# Side-chain changes in a nanobody against ClpS

The nanobody covers a surface of loops, strands and neighbouring helices on ClpS, the ATP-dependent Clp protease adapter protein from Oscillatoriales. All structures and binding outcomes here come from prediction rather than experiment.

Target: MSVETLEKRSTVRKLAPRYRVLLHNDEFNSMEYVVQTLMQTIPSLTQPQAVSIMMEAHTNGIALVIICAQEHAEFYCETLKNHGLTSTIEPDE

Starting nanobody: QVQLQESGGGLVQAGGSLRLSCAASGSTFNIVKSGWYRQAPGKEREFVAAIFWDGSTGYADSVKGRFTISRDNAKNTVYLQMNSLKPEDTAVYYCAVGRLLGTLETYWGQGTQVTVSS

Backbone model:
Amino acid sequence: MSVETLEKRSTVRKLAPRYRVLLHNDEFNSMEYVVQTLMQTIPSLTQPQAVSIMMEAHTNGIALVIICAQEHAEFYCETLKNHGLTSTIEPDE
Amino acid sequence: QVQLQESGGGLVQAGGSLRLSCAASGSTFNIVKSGWYRQAPGKEREFVAAIFWDGSTGYADSVKGRFTISRDNAKNTVYLQMNSLKPEDTAVYYCAVGRLLGTLETYWGQGTQVTVSS
């Protein structure tokens, strides 16, 4: 990794520390349960958005749920896990 | 590969207690989720409880306050303590484990019958 690349990453993180909330494929839970849990956890999601997220996780193994501030991402991730879904967070670049 | 062995099921009177165990063997590193699901006759399999790598837990609304999930990492074993059992809890209980190696690999036990009589 070049020095220039490292510097750009550091600058972006300082100015815009946003996090991706991810949903991993979950063969354990029904599609309906996943959609309902997403909508209950993240009020800004519409039903079509929640269905799309569930389908992407089912098809591709992982889906992006939302990008938000770290504090909200941690809350959403924990709440999804409290309902039995498999969720992680990671920095958005 | 992960193999799962459930135990602790059986017949119990309403109001009673049971403790289910799920022992994992094989390649057990990177387990990020261990949990329990159940399926009653004529119904879809439903989430009961889960415990995650960071110790956080989740429960279905129907079992909150009555069931407790716990884990013994030294034994690679997950437990479900079921108290105040109701006839509605009658089901086959399945241990489930998620292992994250790039993608989430899922493993199921064979199930153990829990029957709650009135």
């Amino acid at each position: 990794m070049s020095v220039e690349t490292l510097e750009k990453r550091s600058t972006v993180r300082k100015l815009a520390p946003r996090y991706r909330v991810l949903l991993h494929n979950d063969e354990f839970n029904s599609m309906e349960y996943v959609v309902q849990t997403l909508m209950q956890t993240i009020p800004s999601l519409t039903q079509p958005q929640a269905v799309s997220i569930m389908m992407e996780a089912h098809t591709n193994g992982i889906a992006l749920v939302i990008i938000c501030a770290q504090e909200h991402a941690e809350f959403y991730c924990e709440t999804l896990k409290n309902h039995g879904l498999t969720s992680t967070i990671e920095p958005d670049e | 590969q992960v193999q799962l062995q459930e135990s602790g099921g059986g017949l119990v009177q309403a109001g009673g207690s049971l403790r289910l165990s799920c022992a994992a063997s094989g390649s057990t590193f990177n387990i990020v989720k261990s949990g329990w699901y159940r399926q009653a006759p004529g119904k879809e399999r439903e989430f009961v409880a889960a415990i995650f790598w960071d110790g956080s837990t989740g429960y279905a609304d129907s079992v909150k306050g009555r069931f407790t999930i716990s884990r013994d990492n030294a034994k690679n074993t997950v437990y479900l303590q079921m108290n105040s059992l109701k006839p509605e809890d009658t089901a086959v209980y399945y241990c489930a484990v998620g292992r994250l190696l790039g993608t989430l690999e899922t493993y199921w036990g064979q199930g153990t019958q829990v029957t709650v009589s009135s």

Numbering runs sequentially along each chain, without an antibody scheme. Initially, binder K33, Y37, A96, T106 and W108 surround target F28, while CDR2 meets target K81. Each trial changes the reference, the best design so far.

## Trial 1: L100->T and G102->Y

Together, these CDR3 changes increase predicted affinity. L100 packs against target H24, whereas T100 has no steady contact and binder L101 takes up that packing. Y102 reaches target I62, which glycine does not, plausibly adding hydrophobic burial. Binder K33 loses its salt bridge to target D26. Both changes enter the reference, their contributions unseparated.

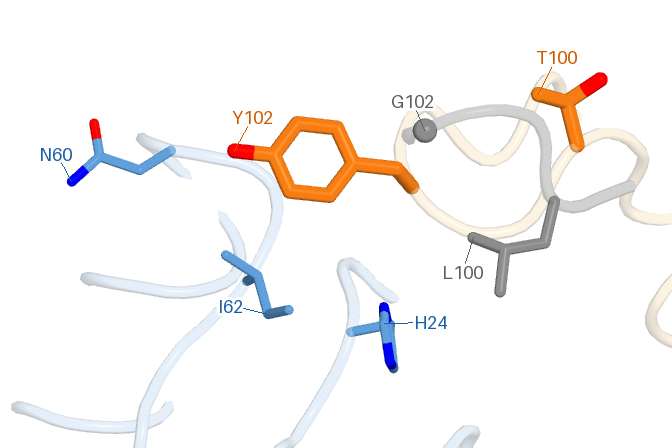
G102->Y and L100->T near target H24, N60 and I62, with old side chains gray, new ones orange and target residues blue. These views use one predicted model apiece and draw its polar contacts as dashes; some don't hold up in repeat predictions, and the text doesn't count them.

## Trial 2: K33->M and L101->R

This pair gives a large predicted loss, with no reliable bound structure. In the reference, K33 in CDR1 packs on target F28 and hydrogen-bonds to the target G84 backbone. Methionine cannot donate that bond, and arginine puts a charge where L101 meets target H24. Either could be responsible.

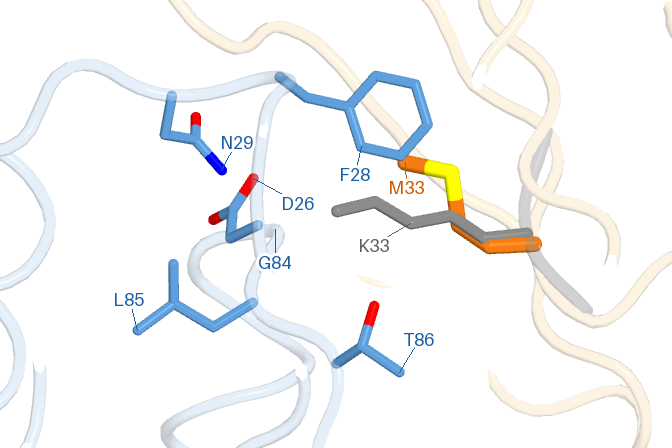
K33->M with target D26, F28, G84 and T86.

## Trial 3: F52->M and L101->F

Predicted affinity falls sharply, and the binder cannot be placed with confidence. F52 in CDR2 normally covers target K81, G84, L85 and T86. Methionine may fit that patch less well than a flat ring, or F101 may crowd target H24.

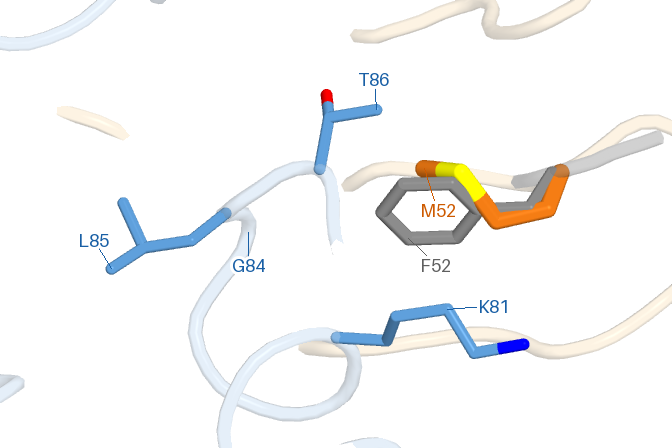
F52->M laid onto the earlier design's pose, with target K81, G84, L85 and T86.

## Trial 4: K33->S and F52->L

Shrinking both residues causes a large predicted loss and leaves the binding geometry uncertain. Serine is probably too short to reach target G84, and leucine offers less surface than F52 to the same region.

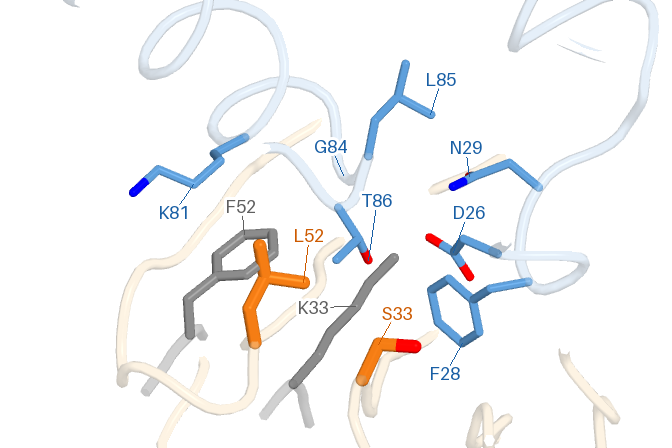
K33->S and F52->L with target F28, K81, G84 and T86.

## Trial 5: T103->F

Phenylalanine at this CDR3 position brings a predicted gain. T103 makes no lasting contact, but F103 lies against target N60 and G61. Binder L104 also gains a backbone hydrogen bond to target N25 and packing on N25 and T86, suggesting a better-seated loop. F103 is carried forward.

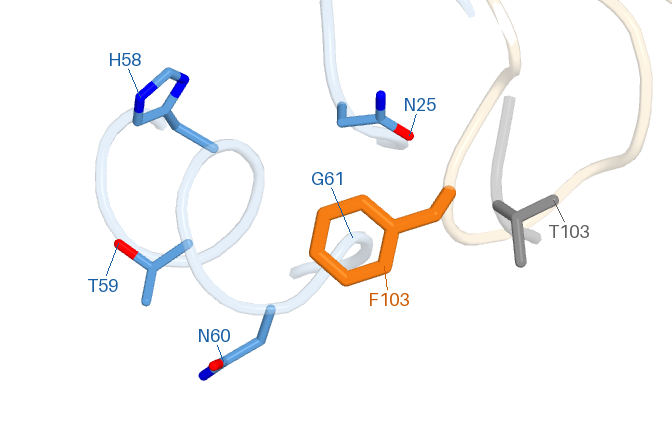
T103->F with target N25, N60 and G61.

## Trial 6: K33->R

Arginine leaves predicted affinity essentially unchanged. It keeps lysine's contacts with target F28 and G84 and adds a hydrogen bond to target T86. Lost packing, of binder F52 on target G84 and binder L104 on target N25, may offset that bond. The reference retains K33.

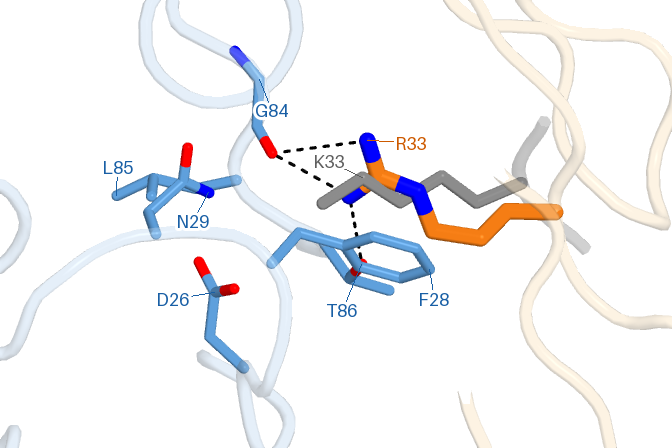
K33->R with target F28, G84 and T86.

## Trial 7: K33->R and F103->P

Predicted affinity increases greatly with this combination. R33 again bonds to target G84 and T86. P103 gives up the packing on target N60 and G61 and only grazes N25. New hydrogen bonds link the binder L101 backbone to target H24, binder Y102 to the target N60 backbone, and binder S56 to target E78.

Since arginine alone is neutral, proline may help by restraining CDR3, although it is not tested without arginine. Both changes join the reference.

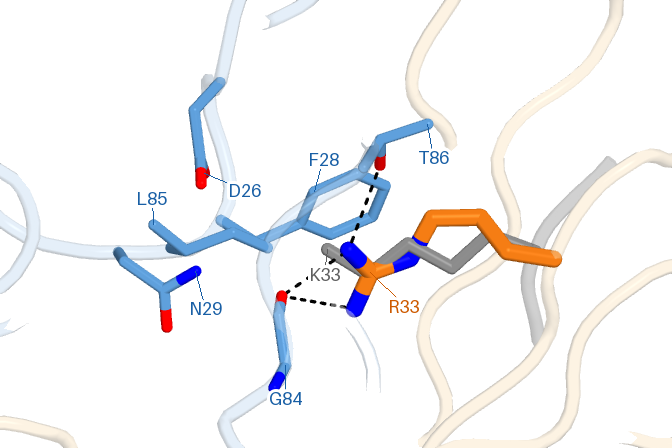
K33->R with target F28, G84 and T86.

## Trial 8: P103->F and T106->S

The pair makes no appreciable difference to predicted affinity. F103 finds no stable contact this time. S106 keeps threonine's packing on target E27 and F28 and bonds to the E27 backbone. Serine may compensate for the missing proline, or proline may matter less than trial 7 suggests. Neither change is kept.

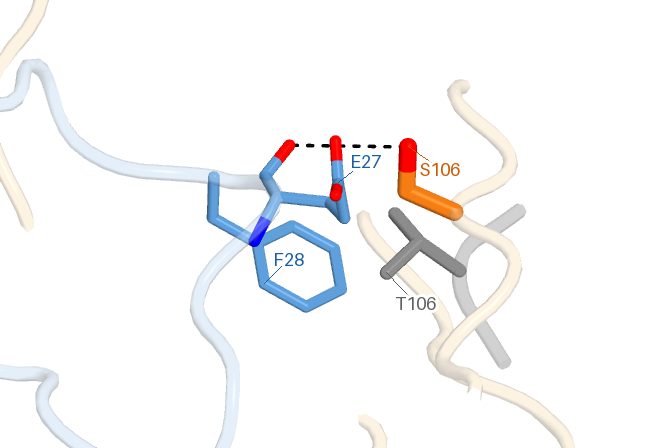
T106->S with target E27 and F28.

## Trial 9: T100->L and L104->I

A large predicted loss follows these CDR3 changes. Neither residue at 100 holds a target contact. I104 keeps leucine's contacts with target N25 and T86 but trades F28 for H24. The bonds from binder S56 to target E78 and binder L101 to target H24 disappear, suggesting a wider disturbance.

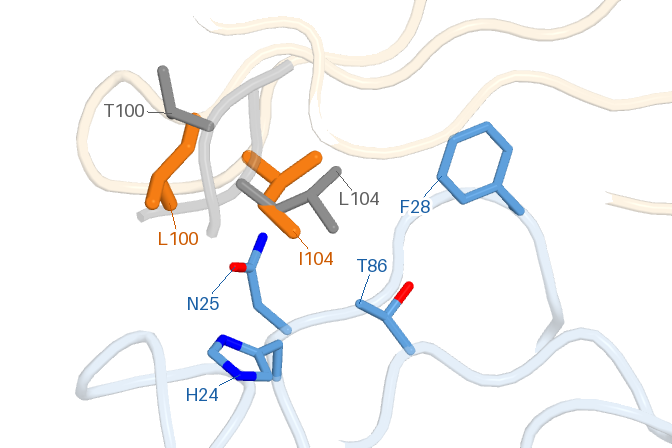
L104->I and T100->L with target H24, N25, F28 and T86.

## Trial 10: R33->Y and A96->Y

With two tyrosines, predicted affinity drops steeply and no dependable pose emerges. Both original residues touch target F28, so two large rings may overfill the space around it. Tyrosine is also unlikely to reproduce arginine's bonds to both target G84 and T86.

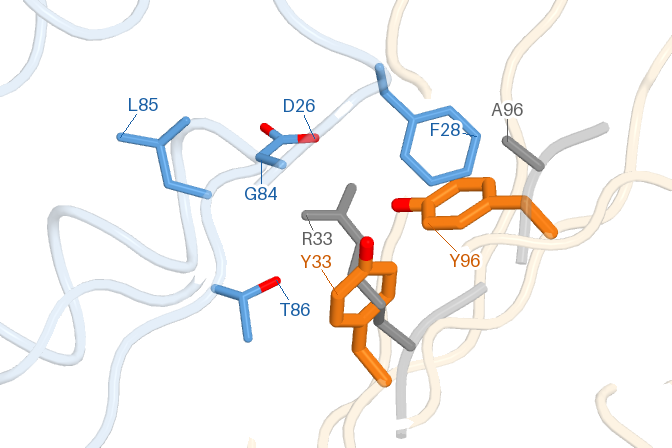
R33->Y and A96->Y with target F28, G84 and T86.

## Trial 11: L104->Y and T106->V

The result is a large predicted loss. Y104 packs on target N25, E27 and F28 but lacks leucine's backbone bond to N25 and contact with T86. V106 packs as threonine does. Framework Y37 loses hold of target N29, so the bulkier ring may displace the binder, though valine's role is not excluded.

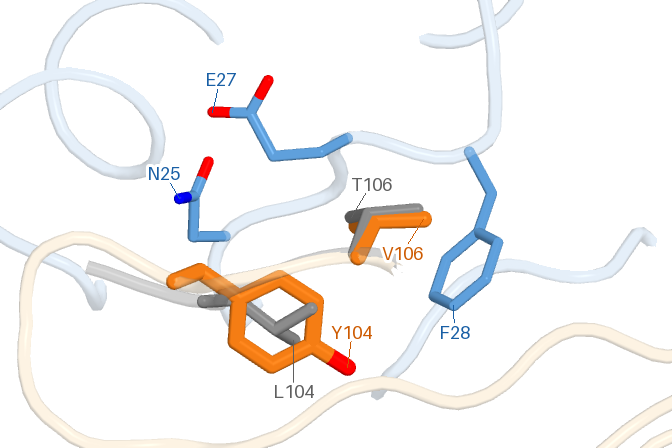
L104->Y and T106->V with target N25, E27 and F28, the old binder laid onto the new pose.

## Trial 12: L104->I

Predicted affinity holds steady with isoleucine alone. It preserves the backbone bond to target N25 and packing on F28 and T86, while adding packing on H24 and N25. Either aliphatic shape appears to fit, which points to T100->L in trial 9. The reference keeps leucine.

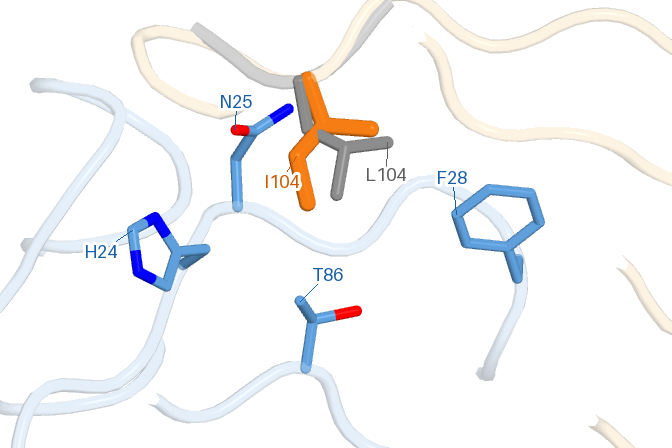
L104->I with target H24, N25, F28 and T86.

## Trial 13: D54->E and G98->A

These small additions decrease predicted affinity greatly. E54 in CDR2 keeps aspartate's salt bridge to target K81 and its proximity to the like-charged E78. A98 in CDR3 packs on target F28, which glycine only brushes. Binder F52 loses contact with target G84 and L85, and binder S56 with target E78, so the added bulk may shift the interface.

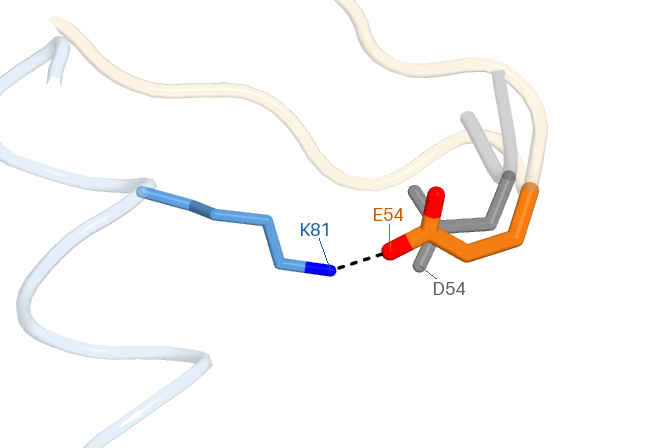
D54->E with target K81.

## Trial 14: T106->S

Serine alone is neutral for predicted affinity. It still packs on target F28 but loses E27, suggesting that threonine's methyl group is dispensable. This offers no sign that serine masks a loss in trial 8, leaving proline's role unclear. T106 stays.

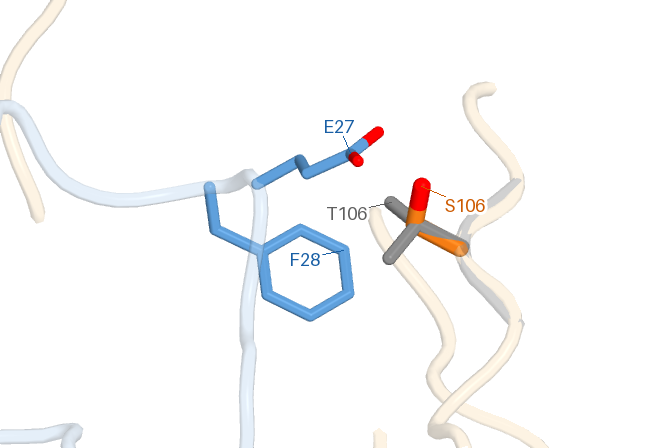
T106->S with target E27 and F28.

## Trial 15: G98->S

This single change produces a large predicted loss. Like glycine, serine hardly meets target F28, yet binder Y37 loses target N29 and binder F52 loses target G84. Taken with trial 13, this suggests that position 98 needs glycine's small size or backbone freedom.

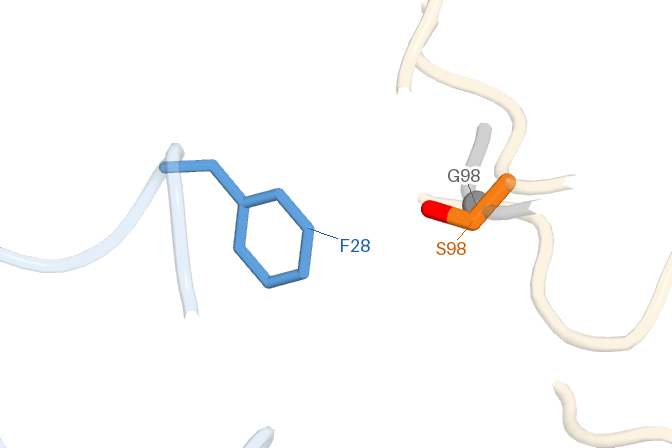
G98->S with target F28.

## Trial 16: P103->V and L104->F

Predicted affinity decreases sharply. V103 loses proline's faint contact with target N25. F104 packs on target N25, D26 and F28 but, like Y104, forfeits the N25 backbone bond and T86 packing. An aromatic ring appears to fit poorly here, although both aromatic variants carry a second change.

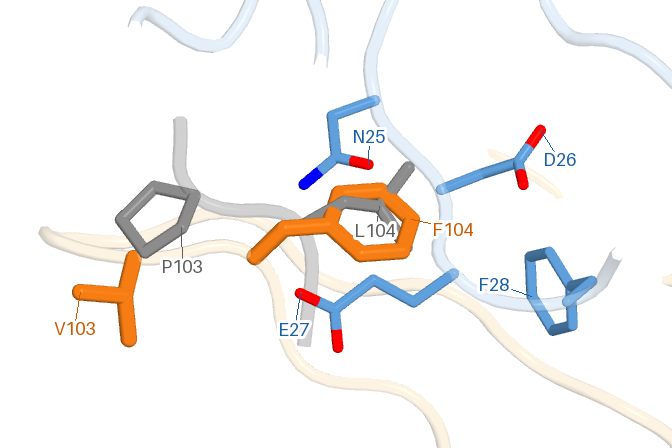
L104->F and P103->V with target N25, D26, E27 and F28, the old binder laid onto the new pose.

## Trial 17: T100->L

Restoring leucine gives a large predicted loss, enough to account for trial 9. L100 gains packing on target H24, but binder F52 loses target G84 and L85, and binder S56 loses its bond to target E78. Threonine has no steady target contact, so it may act through CDR3 shape.

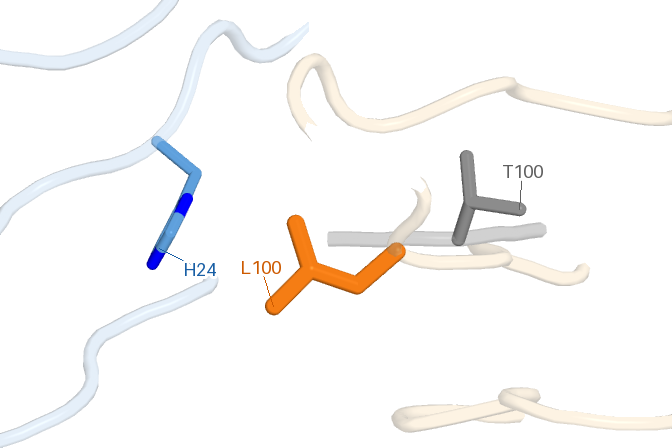
T100->L with target H24.

## Trial 18: F52->W and S56->V

Predicted affinity decreases with this CDR2 pair. W52 keeps phenylalanine's packing, extends to target T86 and bonds to the target K81 backbone. V56 packs on K81 but cannot make serine's hydrogen bonds to target E78 and K81, a plausible cost beside charged residues. Binder R33 also loses its bond to target T86.

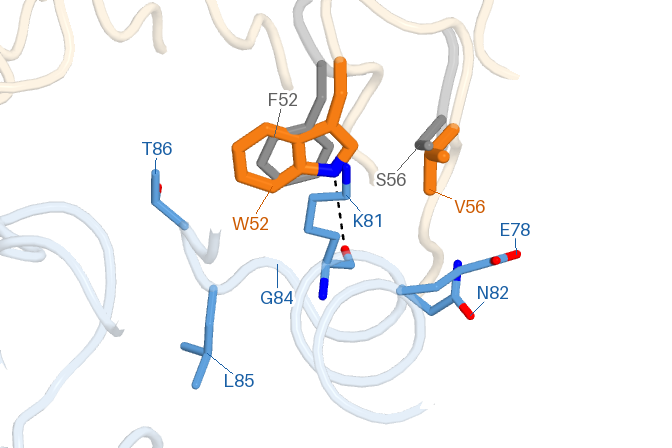
F52->W and S56->V with target E78, K81, G84 and T86.

## Trial 19: F52->W

Tryptophan alone leaves predicted affinity about level. It retains target K81 and exchanges packing on G84 and L85 for packing and a hydrogen bond at T86. This implicates valine in trial 18, although the bond from binder S56 to target E78 vanishes here too and cannot by itself explain that loss. F52 stays.

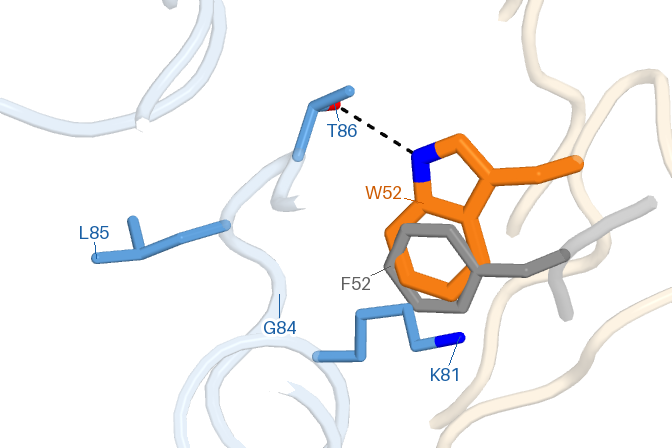
F52->W with target K81, G84, L85 and T86.

## The resulting design

The best design comes from trial 7 and carries K33->R, L100->T, G102->Y and T103->P. Its interface is confidently modelled, with a large predicted gain over the start.

Final nanobody: QVQLQESGGGLVQAGGSLRLSCAASGSTFNIVRSGWYRQAPGKEREFVAAIFWDGSTGYADSVKGRFTISRDNAKNTVYLQMNSLKPEDTAVYYCAVGRTLYPLETYWGQGTQVTVSS

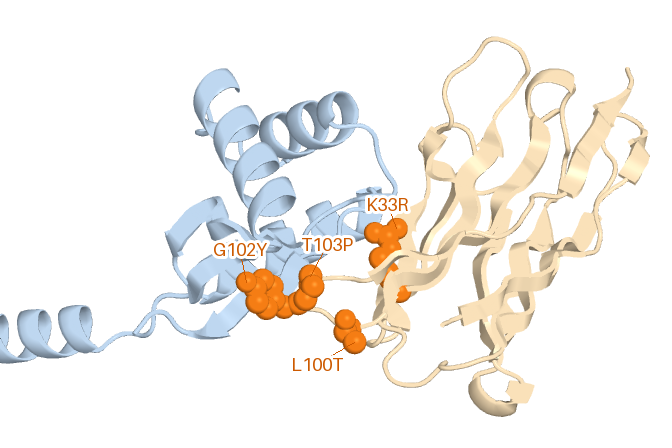
The final complex, with the target pale blue, the binder pale orange and side chains differing from the start as orange spheres.

## What the predictions favor

Target F28 appears central, enclosed by binder R33, Y37, A96, L104, T106 and W108. The predictions favor a long, positive hydrogen-bond donor at binder position 33 to reach target G84, leucine or isoleucine at 104, and threonine or serine at 106.

Beside target K81, they favor an aromatic residue at binder position 52 and a small polar one at 56, with D54 supplying a salt bridge. In CDR3, the best design places L101 against target H24 and Y102 against target G61 and I62. P103 accompanies the largest gain, but its necessity is uncertain.

The clearest changes to avoid are G98->S and T100->L, each costly alone although the original residues make little or no target contact. Rings at 96 or 104, replacement of L101, and loss of the charge at 33 or the ring at 52 are also disfavored, on evidence from paired changes only.